# A minibinder for *Actinoplanes* chorismate lyase

Target, chorismate lyase from *Actinoplanes*: MTLAQLLLEPTRLATESLARWHGEGVAVQLVERITASSDDDFPSRLAFAARPSSPALAELLELPRPTMLQHRSVRLSISRGTVGVAYSAVVLSRIEEEEHRRLTHTAGSLGRMLQPRGIRRKTLSIHLDDDGDPDTSAVQTRTLLYRGTRALGYVHEKFYSHPADDVSRCH

Starting binder: MKYTLTILIIIAAFFEPSEAKLLQQIYEILKKSPEGEKEMLRIIRPHLKEYNKNPSDEIKEELKQELKKLERKYVKKLGN

A model of the two together, with the target as the first chain:
């Protein structure tokens, strides 16, 4: 089974796919978990994963009123360095109670916190950052997660082609 | 092969699972040579730019057809 086949499953977790690609487990470091109203602004600790503006999030997630979100920022790493970073915002009123509890009490990736059944992804954008150097290339994806017609959350992920020193990737 | 993870992530993010499976088979053929991988990226980049400006299924379909065309060229080169 190739890495490509693992990535094809819509419920497949990025950490599992990256682990098979790199040949070792992927550690998830929870950098930031903040529960706040959708109209609150705050700086993100991961510069690449800048939170969309409050109006942009409200529009993307179809929030007619200020609504409670959980913001999460994570770093994905292997022994050789960082292989990815991610930001997410989840609409707490639109998830199941067990999902809310996992988001509140565990440090794993968002994909492990949400029940995969019924989740569909809509890709908003895909950016390839490589400056002509494949060794430093990265892919950024921005995605909406849905269950039925309800937008559950927004996800911005950046995946690096090769592991890197965390310091070099913080910019 | 330096772009393998990059290309796989783009395919998985851009296409529905059934289409992504077909395009990954195309990539498996193209990656047998560095020229195939580079040409695949040359085709992908402008489609990503257009998608990001103006998301549509038409752009996905155009990219798919261009990659099938590239595969036919590359299979002929490898199969000689």
């Amino acid at each position: 089974m190739t890495l490509a086949q693992l990535l094809l499953e819509p419920t497949r977790l990025a950490t599992e796919s990256l682990a098979r690609w790199h040949g070792e487990g992927v550690a998830v470091q929870l950098v930031e978990r903040i529960t706040a109203s959708s109209d609150d602004d705050f700086p993100s600790r991961l510069a690449f994963a800048a939170r969309p503006s409050s109006p942009a999030l409200a529009e993307l997630l179809e929030l007619p009123r200020p609504t409670m979100l959980q913001h999460r920022s994570v770093r994905l790493s292997i022994s050789r360095g960082t292989v990815g970073v991610a930001y997410s915002a989840v609409v707490l009123s639109r998830i199941e109670e067990e999902e809310h509890r996992r988001l509140t009490h565990t440090a794993g990736s968002l994909g492990r916190m949400l029940q995969p059944r019924g989740i569909r992804r809509k890709t908003l954008s895909i950016h390839l950052d490589d400056d002509g150097d494949p060794d430093t290339s990265a892919v950024q994806t921005r995605t909406l997660l849905y269950r039925g017609t309800r937008a559950l959350g927004y996800v911005h992920e950046k995946f690096y082609s090769h592991p890197a020193d965390d310091v070099s990737r913080c910019h | 092969m330096k772009y393998t993870l990059t290309i796989l992530i783009i395919i998985a993010a851009f296409f529905e699972p059934s289409e992504a499976k077909l395009l990954q088979q195309i990539y498996e053929i193209l990656k047998k040579s560095p020229e195939g991988e580079k040409e695949m990226l040359r085709i992908i980049r402008p489609h990503l730019k257009e998608y990001n400006k103006n998301p549509s299924d038409e752009i996905k379909e155009e990219l798919k057809q261009e990659l099938k065309k590239l595969e036919r060229k590359y299979v002929k080169k490898l199969g000689n």

Every structure and effect on binding described here was computed, not measured in a laboratory.

## 1. Tyr51Trp

Consider Tyr51Trp, which was predicted to leave binding about the same. Tyr51, in the binder's third helix, had hydrogen-bonded to the backbone of target Thr123. Tryptophan instead lay along target strand residues Thr123, Leu124 and Ser125, so broader contact may have offset the lost bond. The starting design remained the baseline.

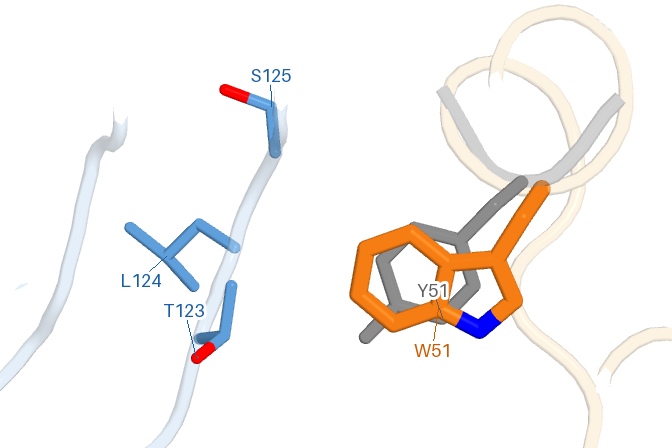
Tyr51Trp with target Thr123, Leu124 and Ser125, showing the old side chain in gray, the new in orange and the target residues in blue. These views use one predicted model apiece and draw its polar contacts as dashes; only those that persist from model to model count as bonds in the text.

## 2. Leu41Ser/Tyr51Glu/Pro55Leu

Leu41Ser/Tyr51Glu/Pro55Leu was likely a major setback for predicted binding. Binder Leu41, in helix 3, and Pro55, in a loop, had only grazed target Leu128 and Leu124, respectively, while Tyr51 had bonded to Thr123. The variant could not be placed reliably on the target. Replacing two large side chains with polar ones may have unsettled helix 3, but no mutation could be singled out.

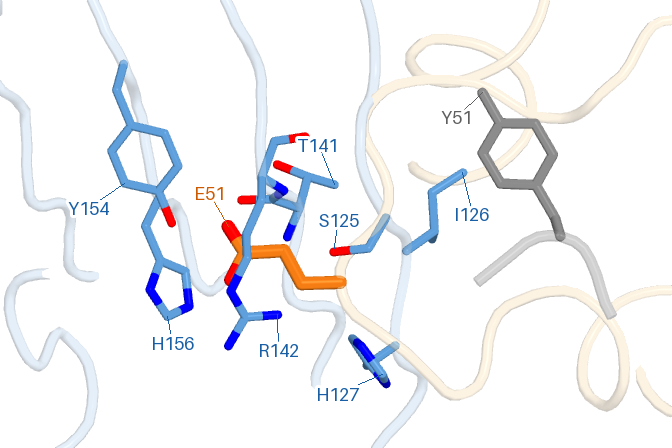
Tyr51Glu laid onto the earlier design's pose, with target residues including Ser125, Ile126 and His127.

## 3. Leu5Ile/Ile9Tyr/Arg45Ser

After Leu5Ile/Ile9Tyr/Arg45Ser, the binder showed a large loss in predicted affinity. In helix 1, Leu5 had rested against target Trp21, and Ile9 against Val139 and Phe159. In helix 3, Arg45 had formed a salt bridge with target Asp130. No dependable binding mode emerged. Tyrosine may have crowded a hydrophobic site, and serine could not supply arginine's charge, but these effects were not separated.

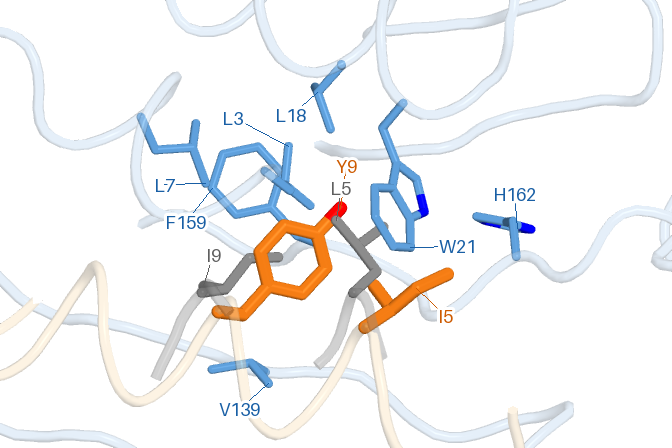
Ile9Tyr and Leu5Ile with target residues including Trp21, Val139 and Phe159.

## 4. Ala12Leu

The binder with Ala12Leu was a weaker predicted hit than the baseline. Ala12, in helix 1, had sat against Leu7 of a target helix, and leucine reached both Leu7 and Leu8. The added contact did not explain the decline, although the site may simply have suited a small side chain.

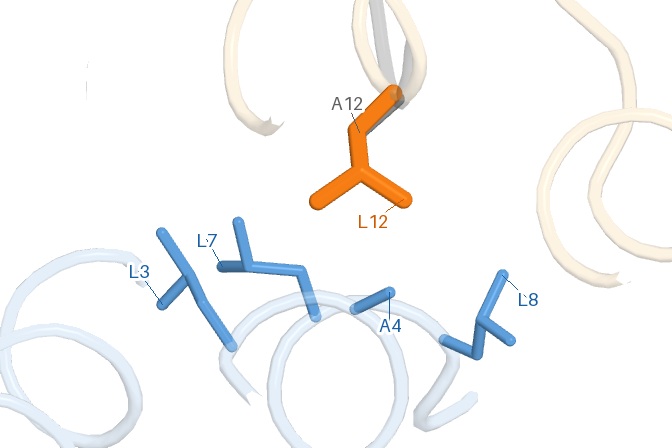
Ala12Leu with target Leu3, Ala4, Leu7 and Leu8.

## 5. Glu16Asp

Consider Glu16Asp, which made little difference to computed binding. Neither acid at this binder loop position kept a steady contact with the target, so shortening the side chain while preserving its charge presumably cost little. Elsewhere, binder Gln24 gained contact with target Thr2. The baseline stood.

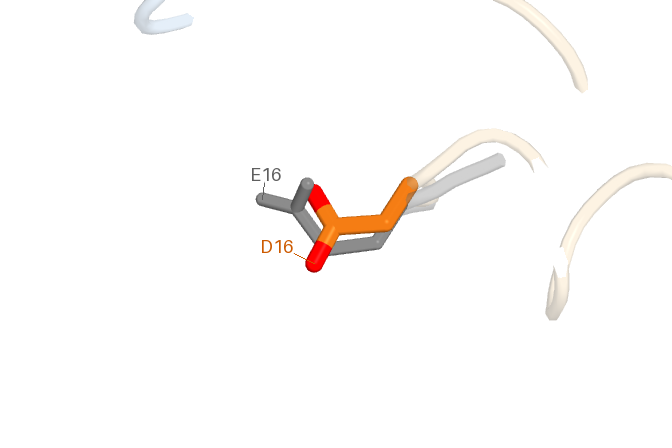
Glu16Asp, with no target residue close enough to be drawn.

## 6. Lys21Glu

Lys21Glu was likely a wash for predicted affinity. Lys21, in the binder's second helix, had leaned on target Leu8, whereas glutamate hydrogen-bonded to target Gln5. Tolerance of the reversal suggested that positive charge was not essential here. The mutation was not retained.

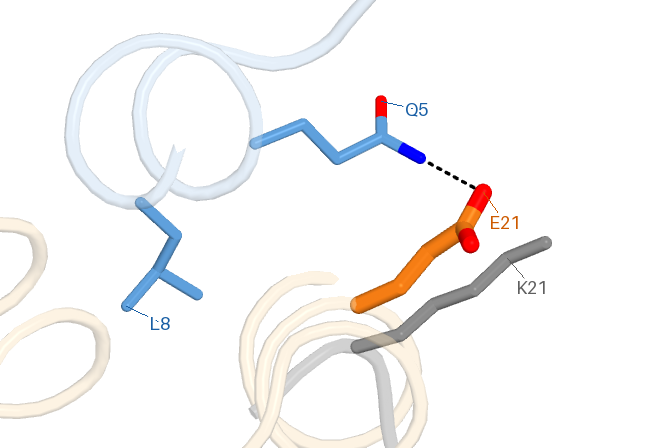
Lys21Glu with target Gln5 and Leu8.

## 7. Tyr3His/Ile10Asn/Gln24Leu

After Tyr3His/Ile10Asn/Gln24Leu, predicted affinity fell far below the baseline. Binder Tyr3 had hydrogen-bonded to target Asp130 and nestled against Pro134 and Ser137. Further along helix 1, Ile10 had met target Val139, while Gln24 in helix 2 had bonded to the backbone of target Ala4. The variant's position was too uncertain to assign contacts. Polar asparagine plausibly suited the valine poorly, and leucine's side chain cannot hydrogen-bond, but the cause remained unresolved.

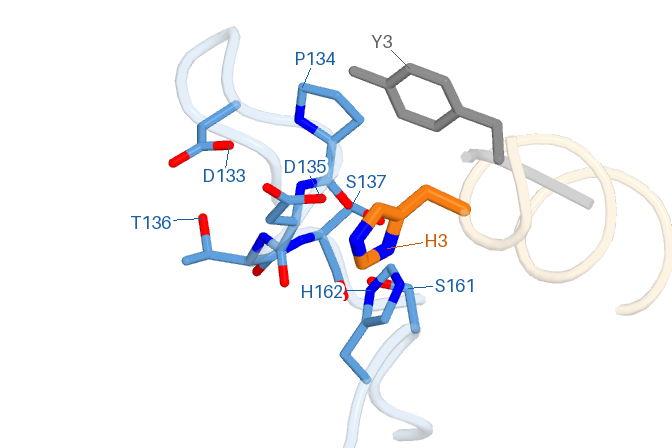
Tyr3His laid onto the earlier design's pose, with target residues including Pro134 and Ser137.

## 8. Ile9Val/Leu48Gln/Tyr51Lys

The binder with Ile9Val/Leu48Gln/Tyr51Lys was a much weaker predicted hit. Binder Ile9 had contacted target Val139 and Phe159, Leu48 in helix 3 had covered Ile126, and Tyr51 had bonded to Thr123. No reliable complex was obtained. Together, the mutations may have removed too much nonpolar surface opposite the target's strands.

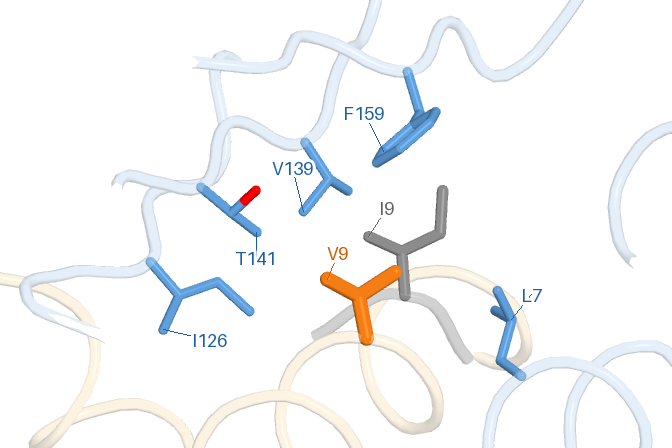
Ile9Val with target residues including Ile126, Val139 and Phe159.

## 9. Lys2Arg/Ala13Met/Asn52Val

Consider Lys2Arg/Ala13Met/Asn52Val, which sharply worsened predicted binding. Lys2, near the binder's N-terminus, had only brushed target Pro134 and His162. Ala13 in helix 1 had touched target Ile126 and bonded through its backbone to Thr123. Asn52 in helix 3 had lain against target Ser125 and His127 and bonded to the Ile126 backbone. The variant had no trustworthy placement. Crowding by methionine and loss of asparagine's amide were both possible causes.

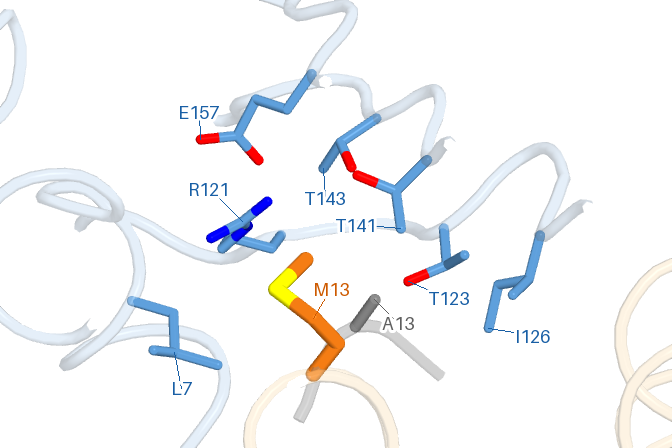
Ala13Met with target residues including Arg121, Thr123 and Ile126.

## 10. Met1Ser/Thr6Leu/Glu16Asp

Met1Ser/Thr6Leu/Glu16Asp was likely an improvement in predicted binding, and it became the baseline. Thr6, in the binder's first helix, had contacted target Leu128 and Val139 and hydrogen-bonded to Ser137. Leucine gave up that bond and the Leu128 contact but spread across Ser137, Ala138, Val139 and Ser161. Binder position 1 still had no steady partner, Asp16 skimmed target Leu8, and Ala12 gained contact with the same leucine.

Because Glu16Asp alone had been neutral, broader packing at position 6 was a plausible explanation, though Thr6Leu was never tested by itself.

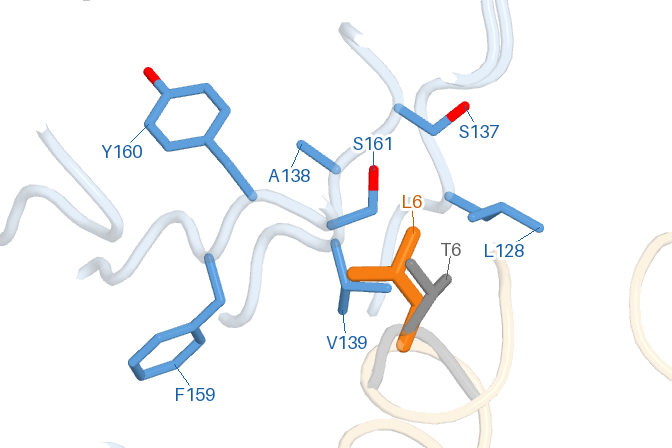
Thr6Leu with target residues including Ser137, Ala138, Val139 and Ser161.

## 11. Leu5Tyr

After Leu5Tyr, the binder lost predicted affinity relative to the new baseline. Binder Leu5 had fitted against Leu18 and Trp21 of a target helix. Tyrosine kept those partners and also reached Leu3, Phe159, Tyr160 and Ser161. The wider contact did not account for the loss; the bulky ring may have been cramped, or its hydroxyl poorly accommodated.

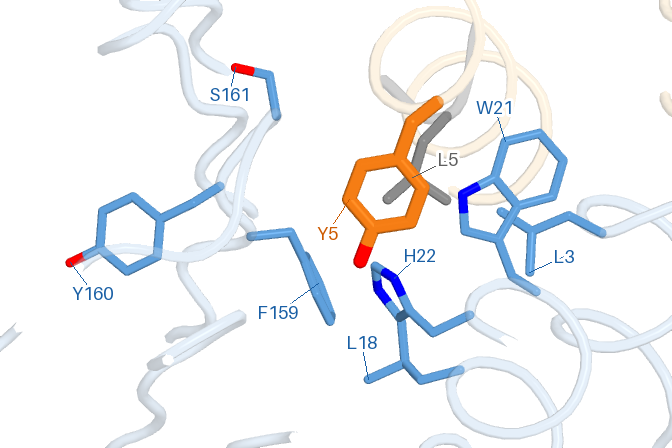
Leu5Tyr with target residues including Leu3, Leu18, Trp21 and Phe159.

## 12. Leu6Glu/Lys21Ile/Arg45Tyr

The binder with Leu6Glu/Lys21Ile/Arg45Tyr was a far weaker predicted hit. Binder Glu6 hydrogen-bonded to target Ser137 and Ser161, but this placed a carboxylate against Leu128 and Val139. Position 21 exchanged a glancing contact with target Gln5 for one with Leu8. Tyr45 stayed against target Leu128 but replaced the Asp130 salt bridge with a hydrogen bond.

Binder Tyr3 also lost its bond to Asp130, and Leu5 its contact with Leu18, while Gln24 gained contact with Ala4. Partly burying one charge and unpairing another may have outweighed the new bonds.

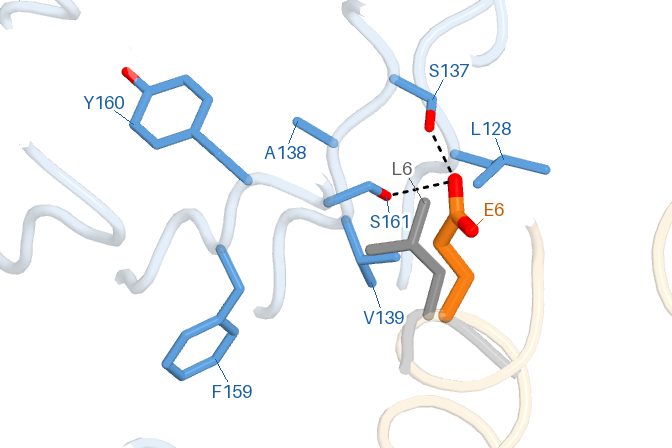
Leu6Glu with target residues including Leu128, Ser137, Val139 and Ser161.

## 13. Phe14Tyr

Consider Phe14Tyr, which weakened modelled binding. Both rings, at the end of the binder's first helix, rested on target Ile126, but binder Ala12 lost contact with target Leu8. The added hydroxyl made no hydrogen bond to the target and may have been unfavorable beside a nonpolar surface.

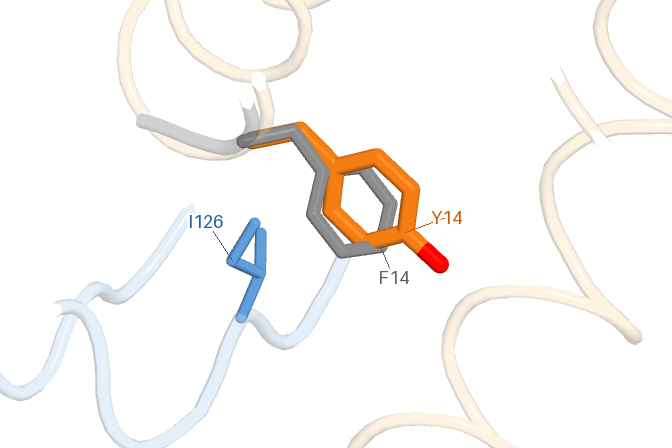
Phe14Tyr with target Ile126.

## 14. Arg45Tyr

Arg45Tyr on its own was likely a setback for predicted affinity. Tyrosine preserved the contact with target Leu128 but lost the salt bridge to Asp130. Binder Thr4 and Leu5 also left target Trp21, and Ala12 left Leu8, while binder Leu8 and Gln24 gained contacts with target Ala4. The charge pair may therefore have helped hold the whole binder in register. This mutation could have explained part of variant 12's larger loss.

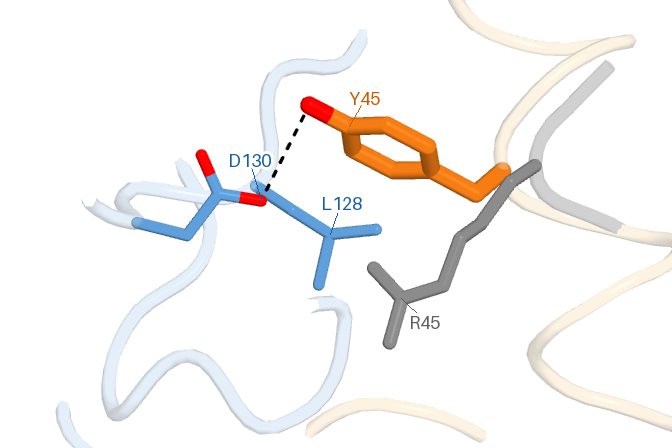
Arg45Tyr with target Leu128 and Asp130.

## 15. Phe15Leu

After Phe15Leu, the binder showed a gain in predicted affinity, and the mutation was kept. Phe15, in the loop after helix 1, had barely reached target Leu8, and leucine only brushed Leu8 and Arg121. The larger changes lay elsewhere. Binder Ile10 gained contact with target Ile126 and Leu128, and the Ala12 backbone bonded to Arg121. Meanwhile, binder Leu5, Ile9 and Ala12 lost contact with target Leu18, Val139 and Leu8, respectively. The smaller side chain may have let helix 1 settle more favorably against the strands.

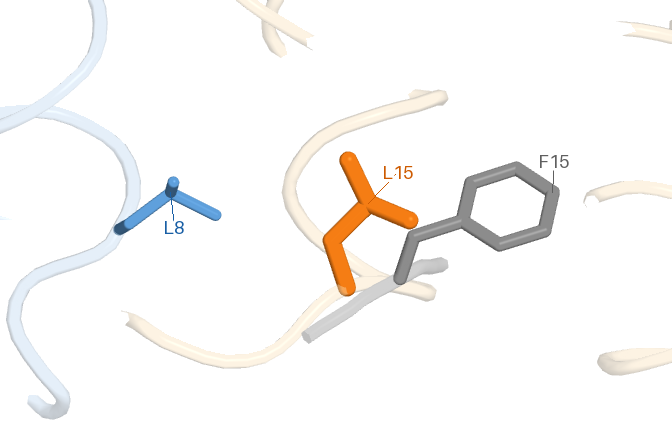
Phe15Leu with target Leu8.

## What the target wants from a binder

The best design carried Met1Ser/Thr6Leu/Phe15Leu/Glu16Asp. It had a confidently modelled interface and was predicted to bind far better than the starting design.

Final binder: SKYTLLILIIIAAFLDPSEAKLLQQIYEILKKSPEGEKEMLRIIRPHLKEYNKNPSDEIKEELKQELKKLERKYVKKLGN

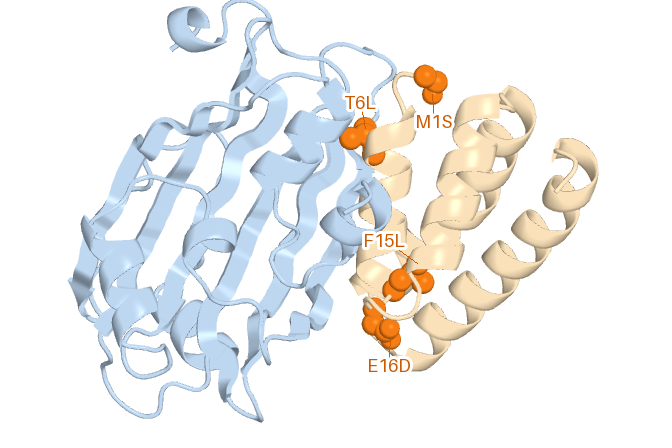
The final complex, with the target in pale blue, the binder in pale orange and the side chains that differ from the start as orange spheres.

The predictions favored a largely nonpolar face on binder helix 1. Leu5 met target Trp21, Leu6 covered Val139 and its neighbors, Ile9 met Phe159, and Ile10 and Phe14 converged on Ile126. Alanine was preferred to leucine at position 12, and leucine to phenylalanine at 15. From the other binder helices, Leu48 also covered Ile126, while Leu23 and Tyr27 rested against the target's N-terminal helix.

Polar interactions complemented this face. Binder Arg45 and Tyr3 engaged target Asp130, Tyr51 and Asn52 bonded to the strand backbone at Thr123 and Ile126, and the backbones of Ala12 and Ala13 bonded to Arg121 and Thr123. Position 51 also accepted tryptophan, and positions 16 and 21 tolerated the acids tried.

The predictions argued against tyrosine at binder positions 5, 14 and 45, and against added bulk at 12. Polar replacements at 6, 10 and 48 also fared badly, although only in combination with other mutations. Overall, they favored well-fitted nonpolar side chains and an intact salt bridge over simply adding contacts.